Target, an Enterobacterales BolA family transcriptional regulator: MKNSEIQKLLMTSLPLDKVYVDSDDNHHFKIVAIGEIFNKLNYVQKQQLIYQPLAKYISDQTIHAVSIKTYTPKEWSYNKKLM

Starting binder, a 126-residue nanobody: QVQLVESGGGSVQAGGSLRLSCAASGNTSNIFLLGWFRQAPGKEREGVAALIGRIGYPYYADSVKGRFTVSLDNAKNTVYLQMNSLKPEDTALYYCAATQYPGLESPLSELSYDYWGQGTQVTVSA

Predicted structure:
């Protein structure tokens, strides 16, 4: 599965500001999701929200593993200063 | 594996209000989107409102924004459509729909939904 396909799926499925997807092998993906919706969620809820649109592709082995990081736009702005 | 049953339809004069209910049963814990659709005679079925089940985030068609409100009672597995300021053009058969796995289509596209109710009639007279 391509990075752009995962990005499009997540951006279409959820009210996110931005999604970054990185993978060297099209099977193991690093996902950064940015959105105001994360303000009201705990860690597990954030993971589940991003995981749910991907679940069938993980179940059928199209995606082998995902690493999910979530930020509000404010958190992301701060994180960008440290990069 | 998900069953949906709509209720609350009826007849009302223009300017009136109705609340539709949709009770979900079966394997409801994995529902991602819940939606309301309508089909007027001689027209295609169109999306009216939807929400993301986990967070209650709503989507509305432009034609109903400010008049309709979608909501979810997780304890009862029931989604509601509160319809205010009703107009004769809101007359339609209203359907509840659900999906567990979103695709690349809009939350207001019928192509996003796998499970459908039988519909409840709403009639708005002038």
């Amino acid at each position: 599965m391509k990075n752009s396909e995962i990005q499009k799926l997540l951006m279409t499925s959820l009210p996110l500001d931005k999604v970054y997807v990185d993978s060297d092998d099209n099977h193991h993906f690093k996902i950064v999701a940015i959105g105001e919706i994360f303000n009201k969620l705990n860690y597990v809820q954030k993971q589940q929200l991003i995981y749910q649109p991907l679940a069938k592709y993980i179940s059928d082995q199209t995606i082998h593993a995902v690493s999910i990081k979530t930020y509000t736009p404010k958190e992301w702005s701060y994180n960008k200063k440290l990069m | 594996q998900v069953q949906l049953v709509e209720s609350g339809g009826g007849s009302v004069q223009a300017g009136g209000s109705l609340r539709l209910s949709c009770a979900a049963s079966g394997n409801t814990s994995n529902i991602f989107l819940l939606g309301w659709f309508r089909q007027a005679p001689g027209k295609e079925r169109e999306g009216v409102a939807a929400l993301i089940g986990r967070i209650g985030y709503p989507y509305y068609a432009d034609s109903v924004k400010g008049r309709f409100t979608v909501s979810l009672d997780n304890a009862k597995n029931t989604v509601y459509l509160q319809m205010n300021s009703l107009k004769p053009e809101d007359t339609a058969l209203y359907y509840c729909a659900a999906t567990q796995y979103p695709g690349l289509e809009s939350p207001l596209s019928e192509l996003s939904y796998d499970y459908w109710g039988q519909g409840t009639q709403v009639t708005v007279s002038a």

The target site combined helical residues (K8, L9, T12, S13, I37, Q45, Q48, L49, Q52, P53, K56) with loop residues L14, P15 and L41. Numbering is sequential along each chain, not by an antibody scheme. All structures and outcomes were computed, with nothing measured in the lab. Each mutant was built on the template, the best binder so far.

## Mutant 1: R54L

Binder R54, in CDR2, hydrogen-bonded to target Q48 and Q52 and packed against Q48 and L49. R54L was predicted to enhance affinity and became the template. Leucine lost the hydrogen bonds but kept the packing, suggesting that a compact hydrophobe suited the surface around target L49 better than a flexible, charged chain.

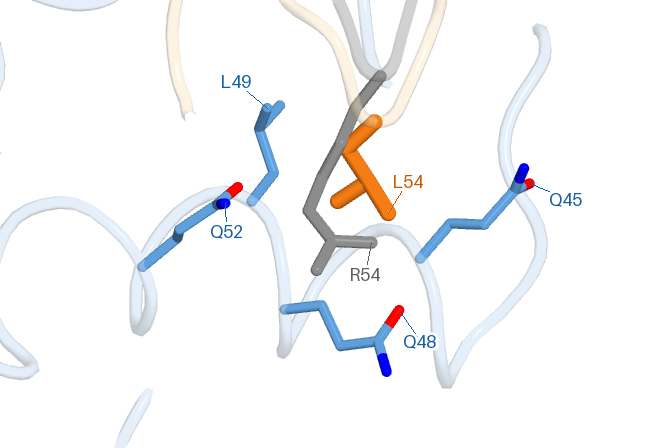
R54L beside target Q48, L49 and Q52, with the old side chain gray, the new one orange and target residues blue. In every panel, a dashed line is a polar contact in that particular model; only those that persist from model to model count as bonds in the text.

## Mutant 2: F32Q+L54A+L104H

Binder F32 (CDR1) lay against target S13, L14, Q52 and P53, binder L54 against Q48 and L49, and binder L104 (CDR3) against K8 and L9. For predicted binding, the combination was very harmful. No reliable pose emerged, perhaps because three hydrophobic contacts were shrunk or made polar at once.

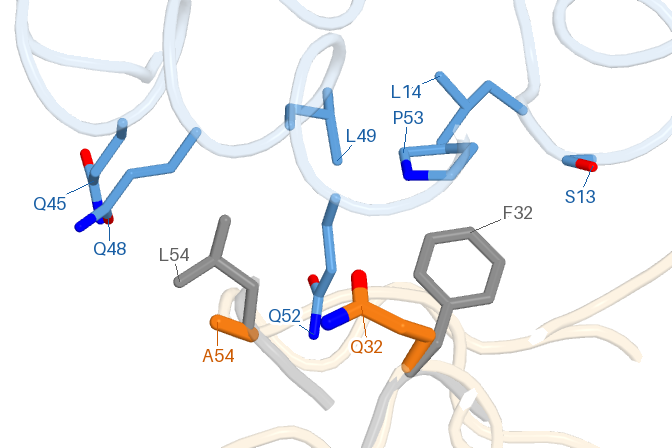
F32Q and L54A overlaid on the template's pose, near target L14, L49, Q52 and P53.

## Mutant 3: Y101M+G103R+P107Y

In CDR3, Y101 rested on target K56, G103 grazed target L9, T12 and S13, and P107 brushed target T12. Against the template, this mutant likely lost heavily on binding. Its placement was uncertain. Bulk replacing glycine and proline may have distorted the loop, though losing the tyrosine could also have mattered.

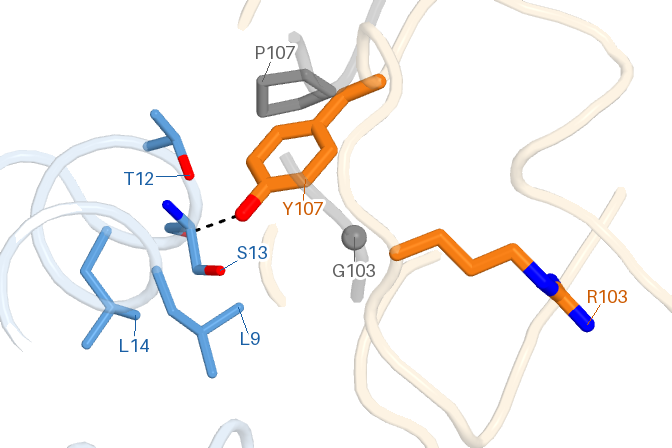
P107Y and G103R near target L9, T12 and S13.

## Mutant 4: S106G+E110P

In CDR3, S106 lightly touched target T12, and E110 had no lasting contact. The pair probably left the binder holding the target more tightly, and both were carried forward. Contacts at these positions were unchanged, so any benefit may have come through loop shape: glycine allows unusual turns, and proline restricts the backbone.

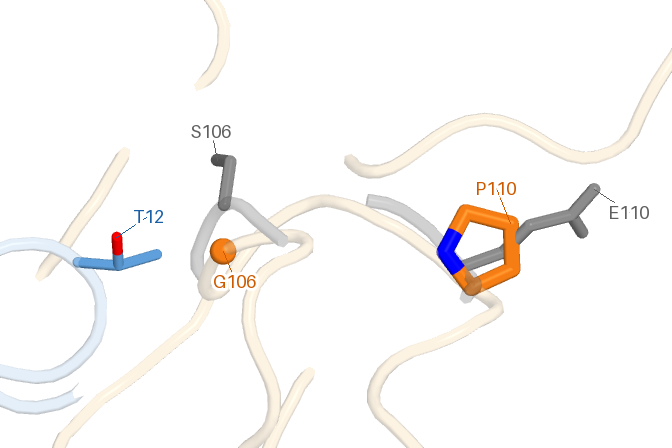
S106G and E110P with target T12.

## Mutant 5: L33R+I52L+E105S

Binder L33 (CDR1) made no persistent contact, I52 (CDR2) sat against target P15, and E105 (CDR3) skimmed target T12. Together the mutations strengthened modelled binding, and all three entered the template. R33 now grazed target S13, while L52 and S105 kept their predecessors' contacts. These small differences did not explain the gain or single out a mutation.

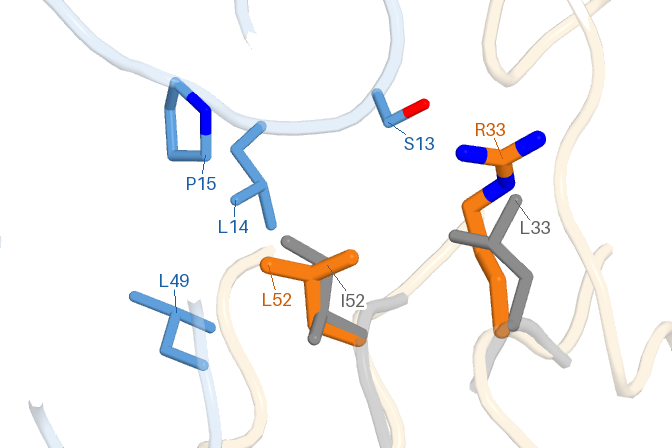
I52L and L33R near target S13, L14 and P15.

## Mutant 6: R33K+Y57R

Binder R33 grazed target S13, and Y57 (CDR2) packed against target P15 and I37. Predicted target engagement fell far below the template's. The complex had no dependable pose. Arginine seemed a poor substitute for a ring on that nonpolar patch, but R33K could have contributed.

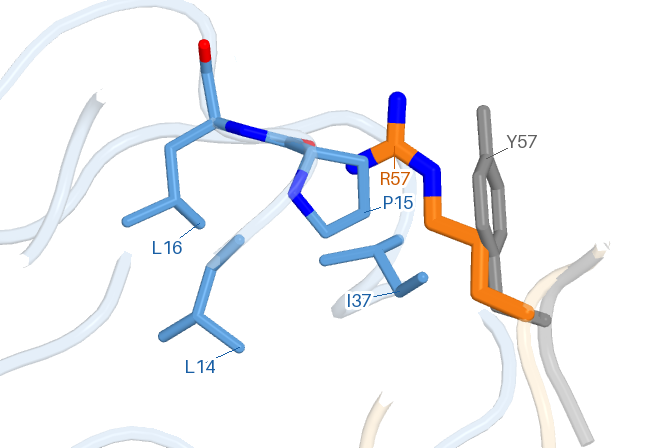
Y57R overlaid on the template's pose, near target P15 and I37.

## Mutant 7: S29A

Binder S29, in CDR1, had no stable target contact. S29A was classed as affinity-neutral in the prediction and was not kept. Alanine was equally uninvolved, so the hydroxyl appeared dispensable.

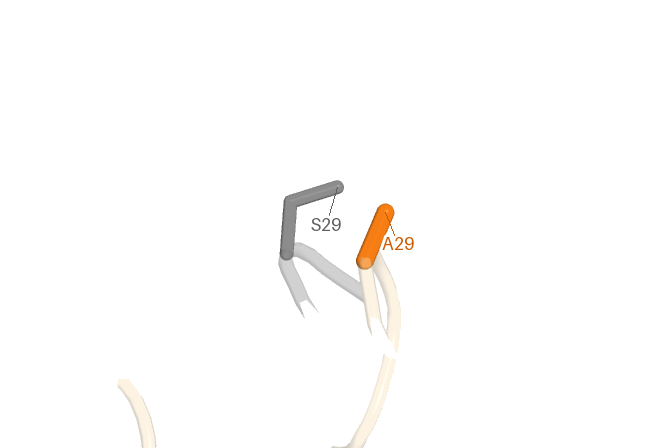
S29A, with no target residue close enough to draw.

## Mutant 8: Y57V

Binder Y57 covered target P15 and I37. For computed binding, Y57V alone was severely damaging. No convincing pose remained. Valine is hydrophobic but short, so the patch probably needed the reach and flat face of the ring, a reading that also fitted Y57R.

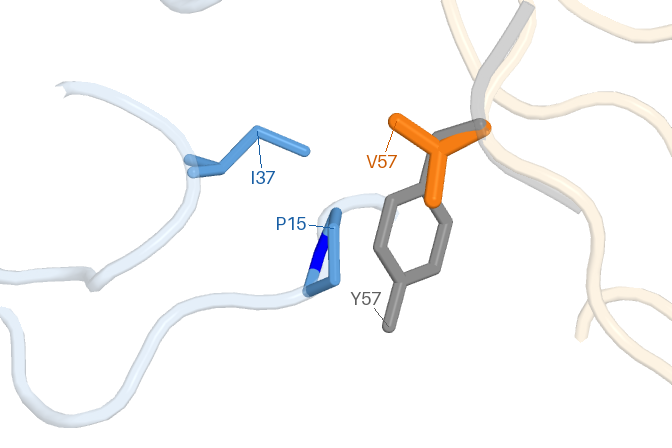
Y57V overlaid on the template's pose, beside target P15 and I37.

## Mutant 9: L104G

Binder L104 nestled against target K8 and L9. Compared with the template, L104G likely lost on binding by a wide margin. The binder could not be placed reliably. Glycine presumably gave up the packing on target L9 and the aliphatic stem of K8, and may have loosened CDR3.

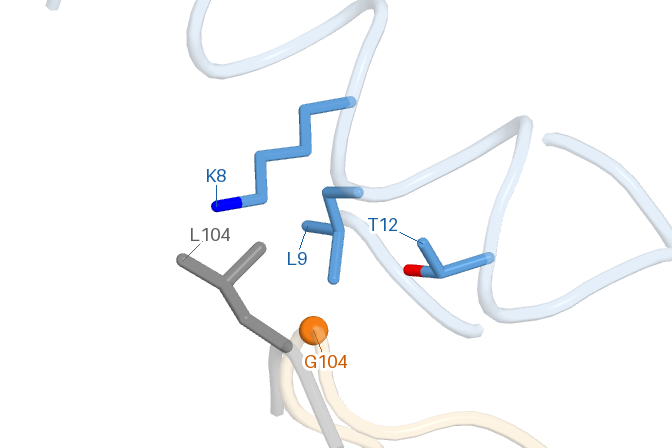
L104G near target K8, L9 and T12.

## Mutant 10: R33I+Y57R

Binder R33 lay at the edge of target S13, and Y57 spanned target P15 and I37. The pair probably left the binder holding the target much less tightly. The pose was again unresolved. Every replacement of Y57 had fared badly, making the lost ring the simplest explanation, though R33I was not tested alone.

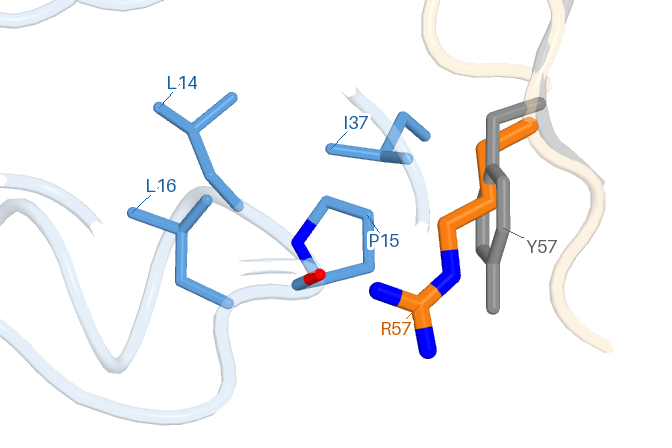
Y57R overlaid on the template's pose, with target L14, P15 and I37.

## Mutant 11: Y59G+P107G

Binder Y59 (CDR2) brushed target S13, L14 and P15, and P107 brushed target T12. These mutations greatly weakened modelled binding. No trustworthy pose was found. Such light contacts hardly explained the drop; either residue may have supported the binder's loop structure.

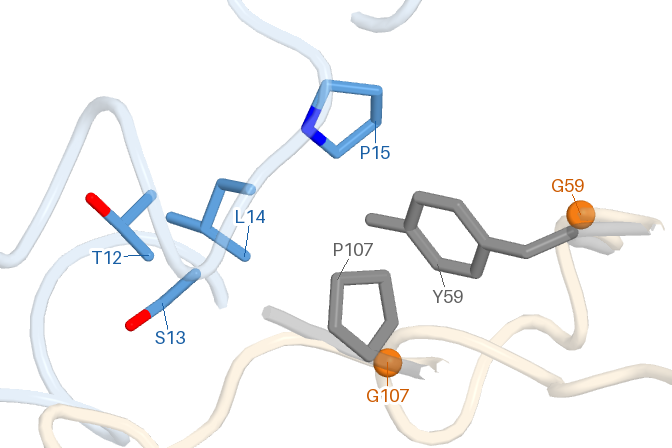
Y59G and P107G overlaid on the template's pose, near target T12, S13, L14 and P15.

## Mutant 12: L54N+Y59T+L104A

Binder L54 packed against target Q48 and L49, Y59 skirted target S13 through P15, and L104 met target K8 and L9. Expected target engagement was sharply reduced. The binding geometry was uncertain. Alanine may have been too small at 104, as glycine seemed to be, but the other mutations also removed nonpolar surface.

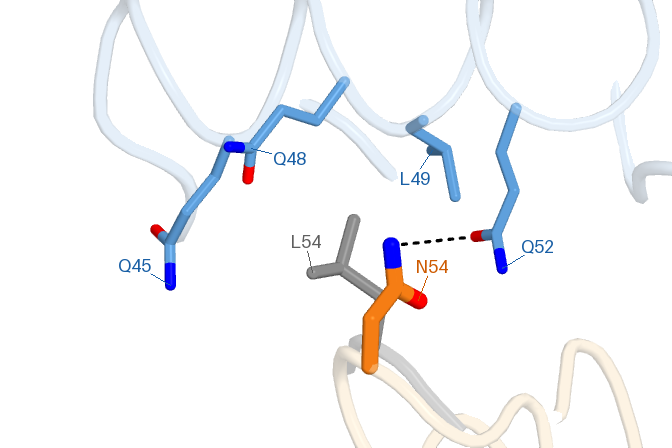
L54N near target Q48, L49 and Q52.

## Mutant 13: L52P+Y101D+L104P

Binder L52 contacted target P15, Y101 target K56, and L104 target K8 and L9. The prediction classed this mutant as strongly affinity-reducing. It gave no credible pose. The prolines may have bent two binding loops, and any attraction between aspartate and target K56 was apparently insufficient to compensate.

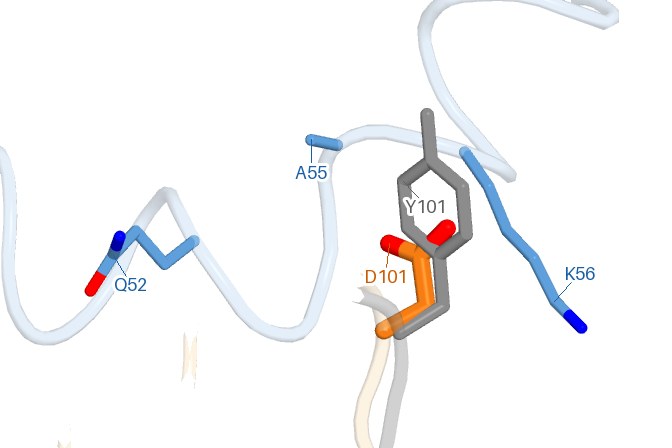
Y101D overlaid on the template's pose, near target Q52 and K56.

## Mutant 14: T99V

Binder T99, early in CDR3, had no steady contact with the target. For predicted binding, T99V was beneficial, and it joined the template. Valine made no lasting contact either. Swapping a hydroxyl for a methyl may have improved packing within the nanobody and steadied the loop.

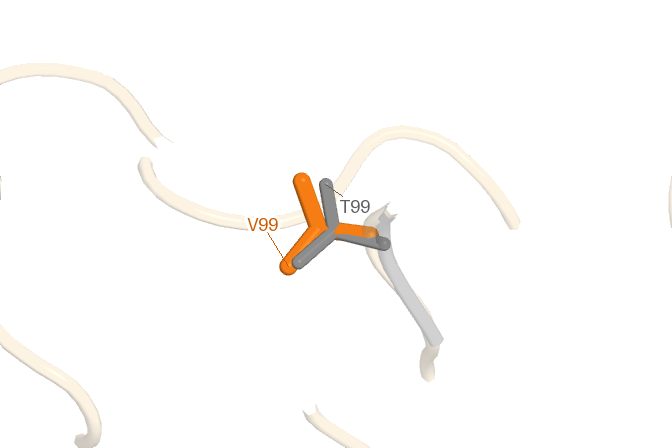
T99V, with no target residue near enough to show.

## Mutant 15: Y59N+Y101E+G106N

Binder Y59 grazed target S13 through P15, Y101 leaned on target K56, and G106 skimmed target T12. Against the template, the trio likely lost badly on binding. No pose was well defined. An acid at 101 again brought no evident rescue, although changes at 59 and 106 obscured its own effect.

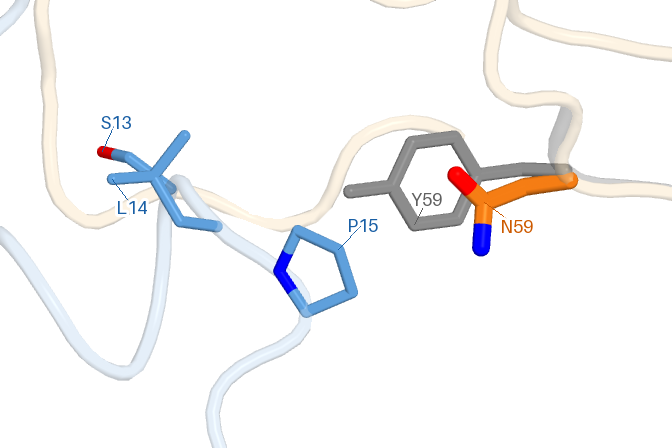
Y59N overlaid on the template's pose, beside target S13, L14 and P15.

## Mutant 16: L54G+P102L+G103S

Binder L54 rested on target Q48 and L49, P102 fitted against target S13 and P53, and G103 lightly met target L9, T12 and S13. This mutant probably bound the target far less tightly. Its position on the target was unsettled. Lost packing at 54, a reshaped proline-glycine turn, or both could have been responsible.

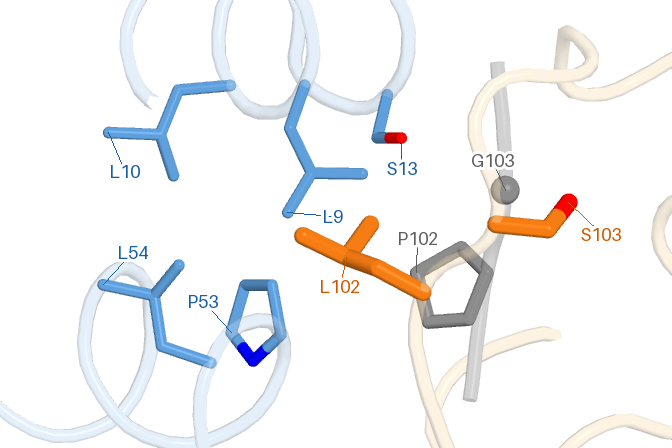
P102L and G103S near target L9, S13 and P53.

## Mutant 17: Y59R+Y101S+L104F

Binder Y59 bordered target S13 through P15, Y101 lay on target K56, and L104 on target K8 and L9. The mutations weakened modelled binding, though a pose survived. R59 packed against target P15, S101 against K56 and F104 against K8 and L9, while binder L52 gained contact with target L14. A large hydrophobe at 104 may have preserved the pose, but the contacts did not reveal which mutation caused the decline.

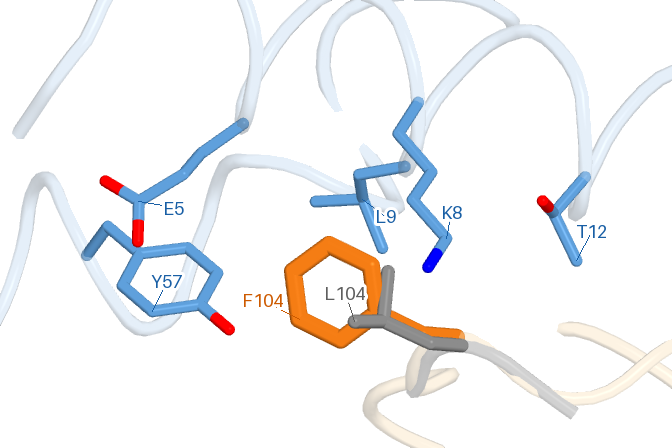
L104F near target K8, L9 and T12.

## Mutant 18: S29A

Binder S29 still lacked a steady contact in the template, which now carried T99V. With S29A, predicted target engagement was comparable, and the template was retained. Alanine again made no lasting contact, consistent with a position outside the interface.

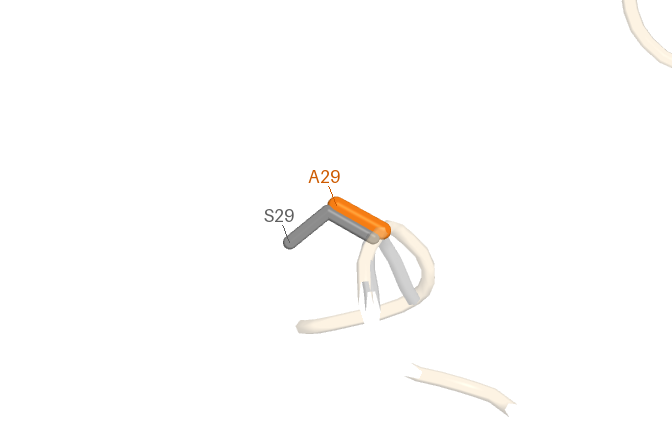
S29A, too far from the target for any of its residues to appear.

## Final design

The best design was mutant 14, carrying L33R+I52L+R54L+T99V+E105S+S106G+E110P. It had a confidently modelled interface and was predicted to bind far better than the start.

Final sequence: QVQLVESGGGSVQAGGSLRLSCAASGNTSNIFRLGWFRQAPGKEREGVAALLGLIGYPYYADSVKGRFTVSLDNAKNTVYLQMNSLKPEDTALYYCAAVQYPGLSGPLSPLSYDYWGQGTQVTVSA

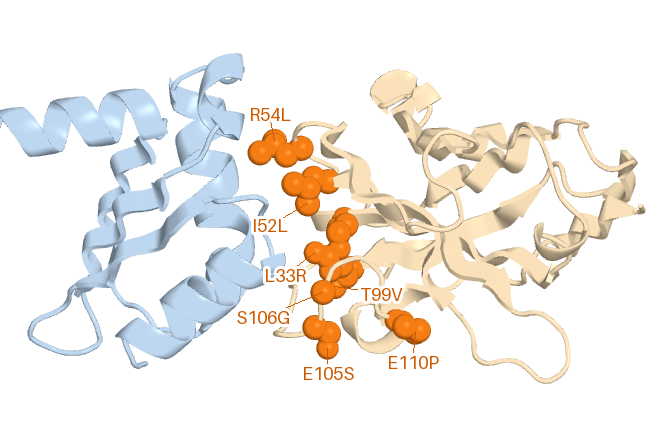
The final complex, with the target pale blue, the binder pale orange and side chains changed from the start as orange spheres.

The predictions favored a largely hydrophobic binding face. In CDR1, F32 covered target S13, L14, Q52 and P53, and the I31 backbone hydrogen-bonded to target Q52. In CDR2, L54 met target Q48 and L49, I55 met target I37, L41 and L49, and Y57 met target P15 and I37. In CDR3, Y101 packed against target K56, P102 against target S13 and P53, and L104 against target K8 and L9.

Single mutations gave the firmest computed preferences: leucine over arginine at binder position 54, tyrosine over valine at 57, leucine over glycine at 104, and valine over threonine at the noncontacting position 99. Binder F32, Y59, Y101, P102, G103 and P107 were changed only in combinations that lost, so keeping them was supported less directly, and I55 was never varied. Overall, the predictions favored preserving the aromatic rings, the leucines and the native prolines and glycine of CDR3, and avoiding small or polar replacements at the main hydrophobic contacts.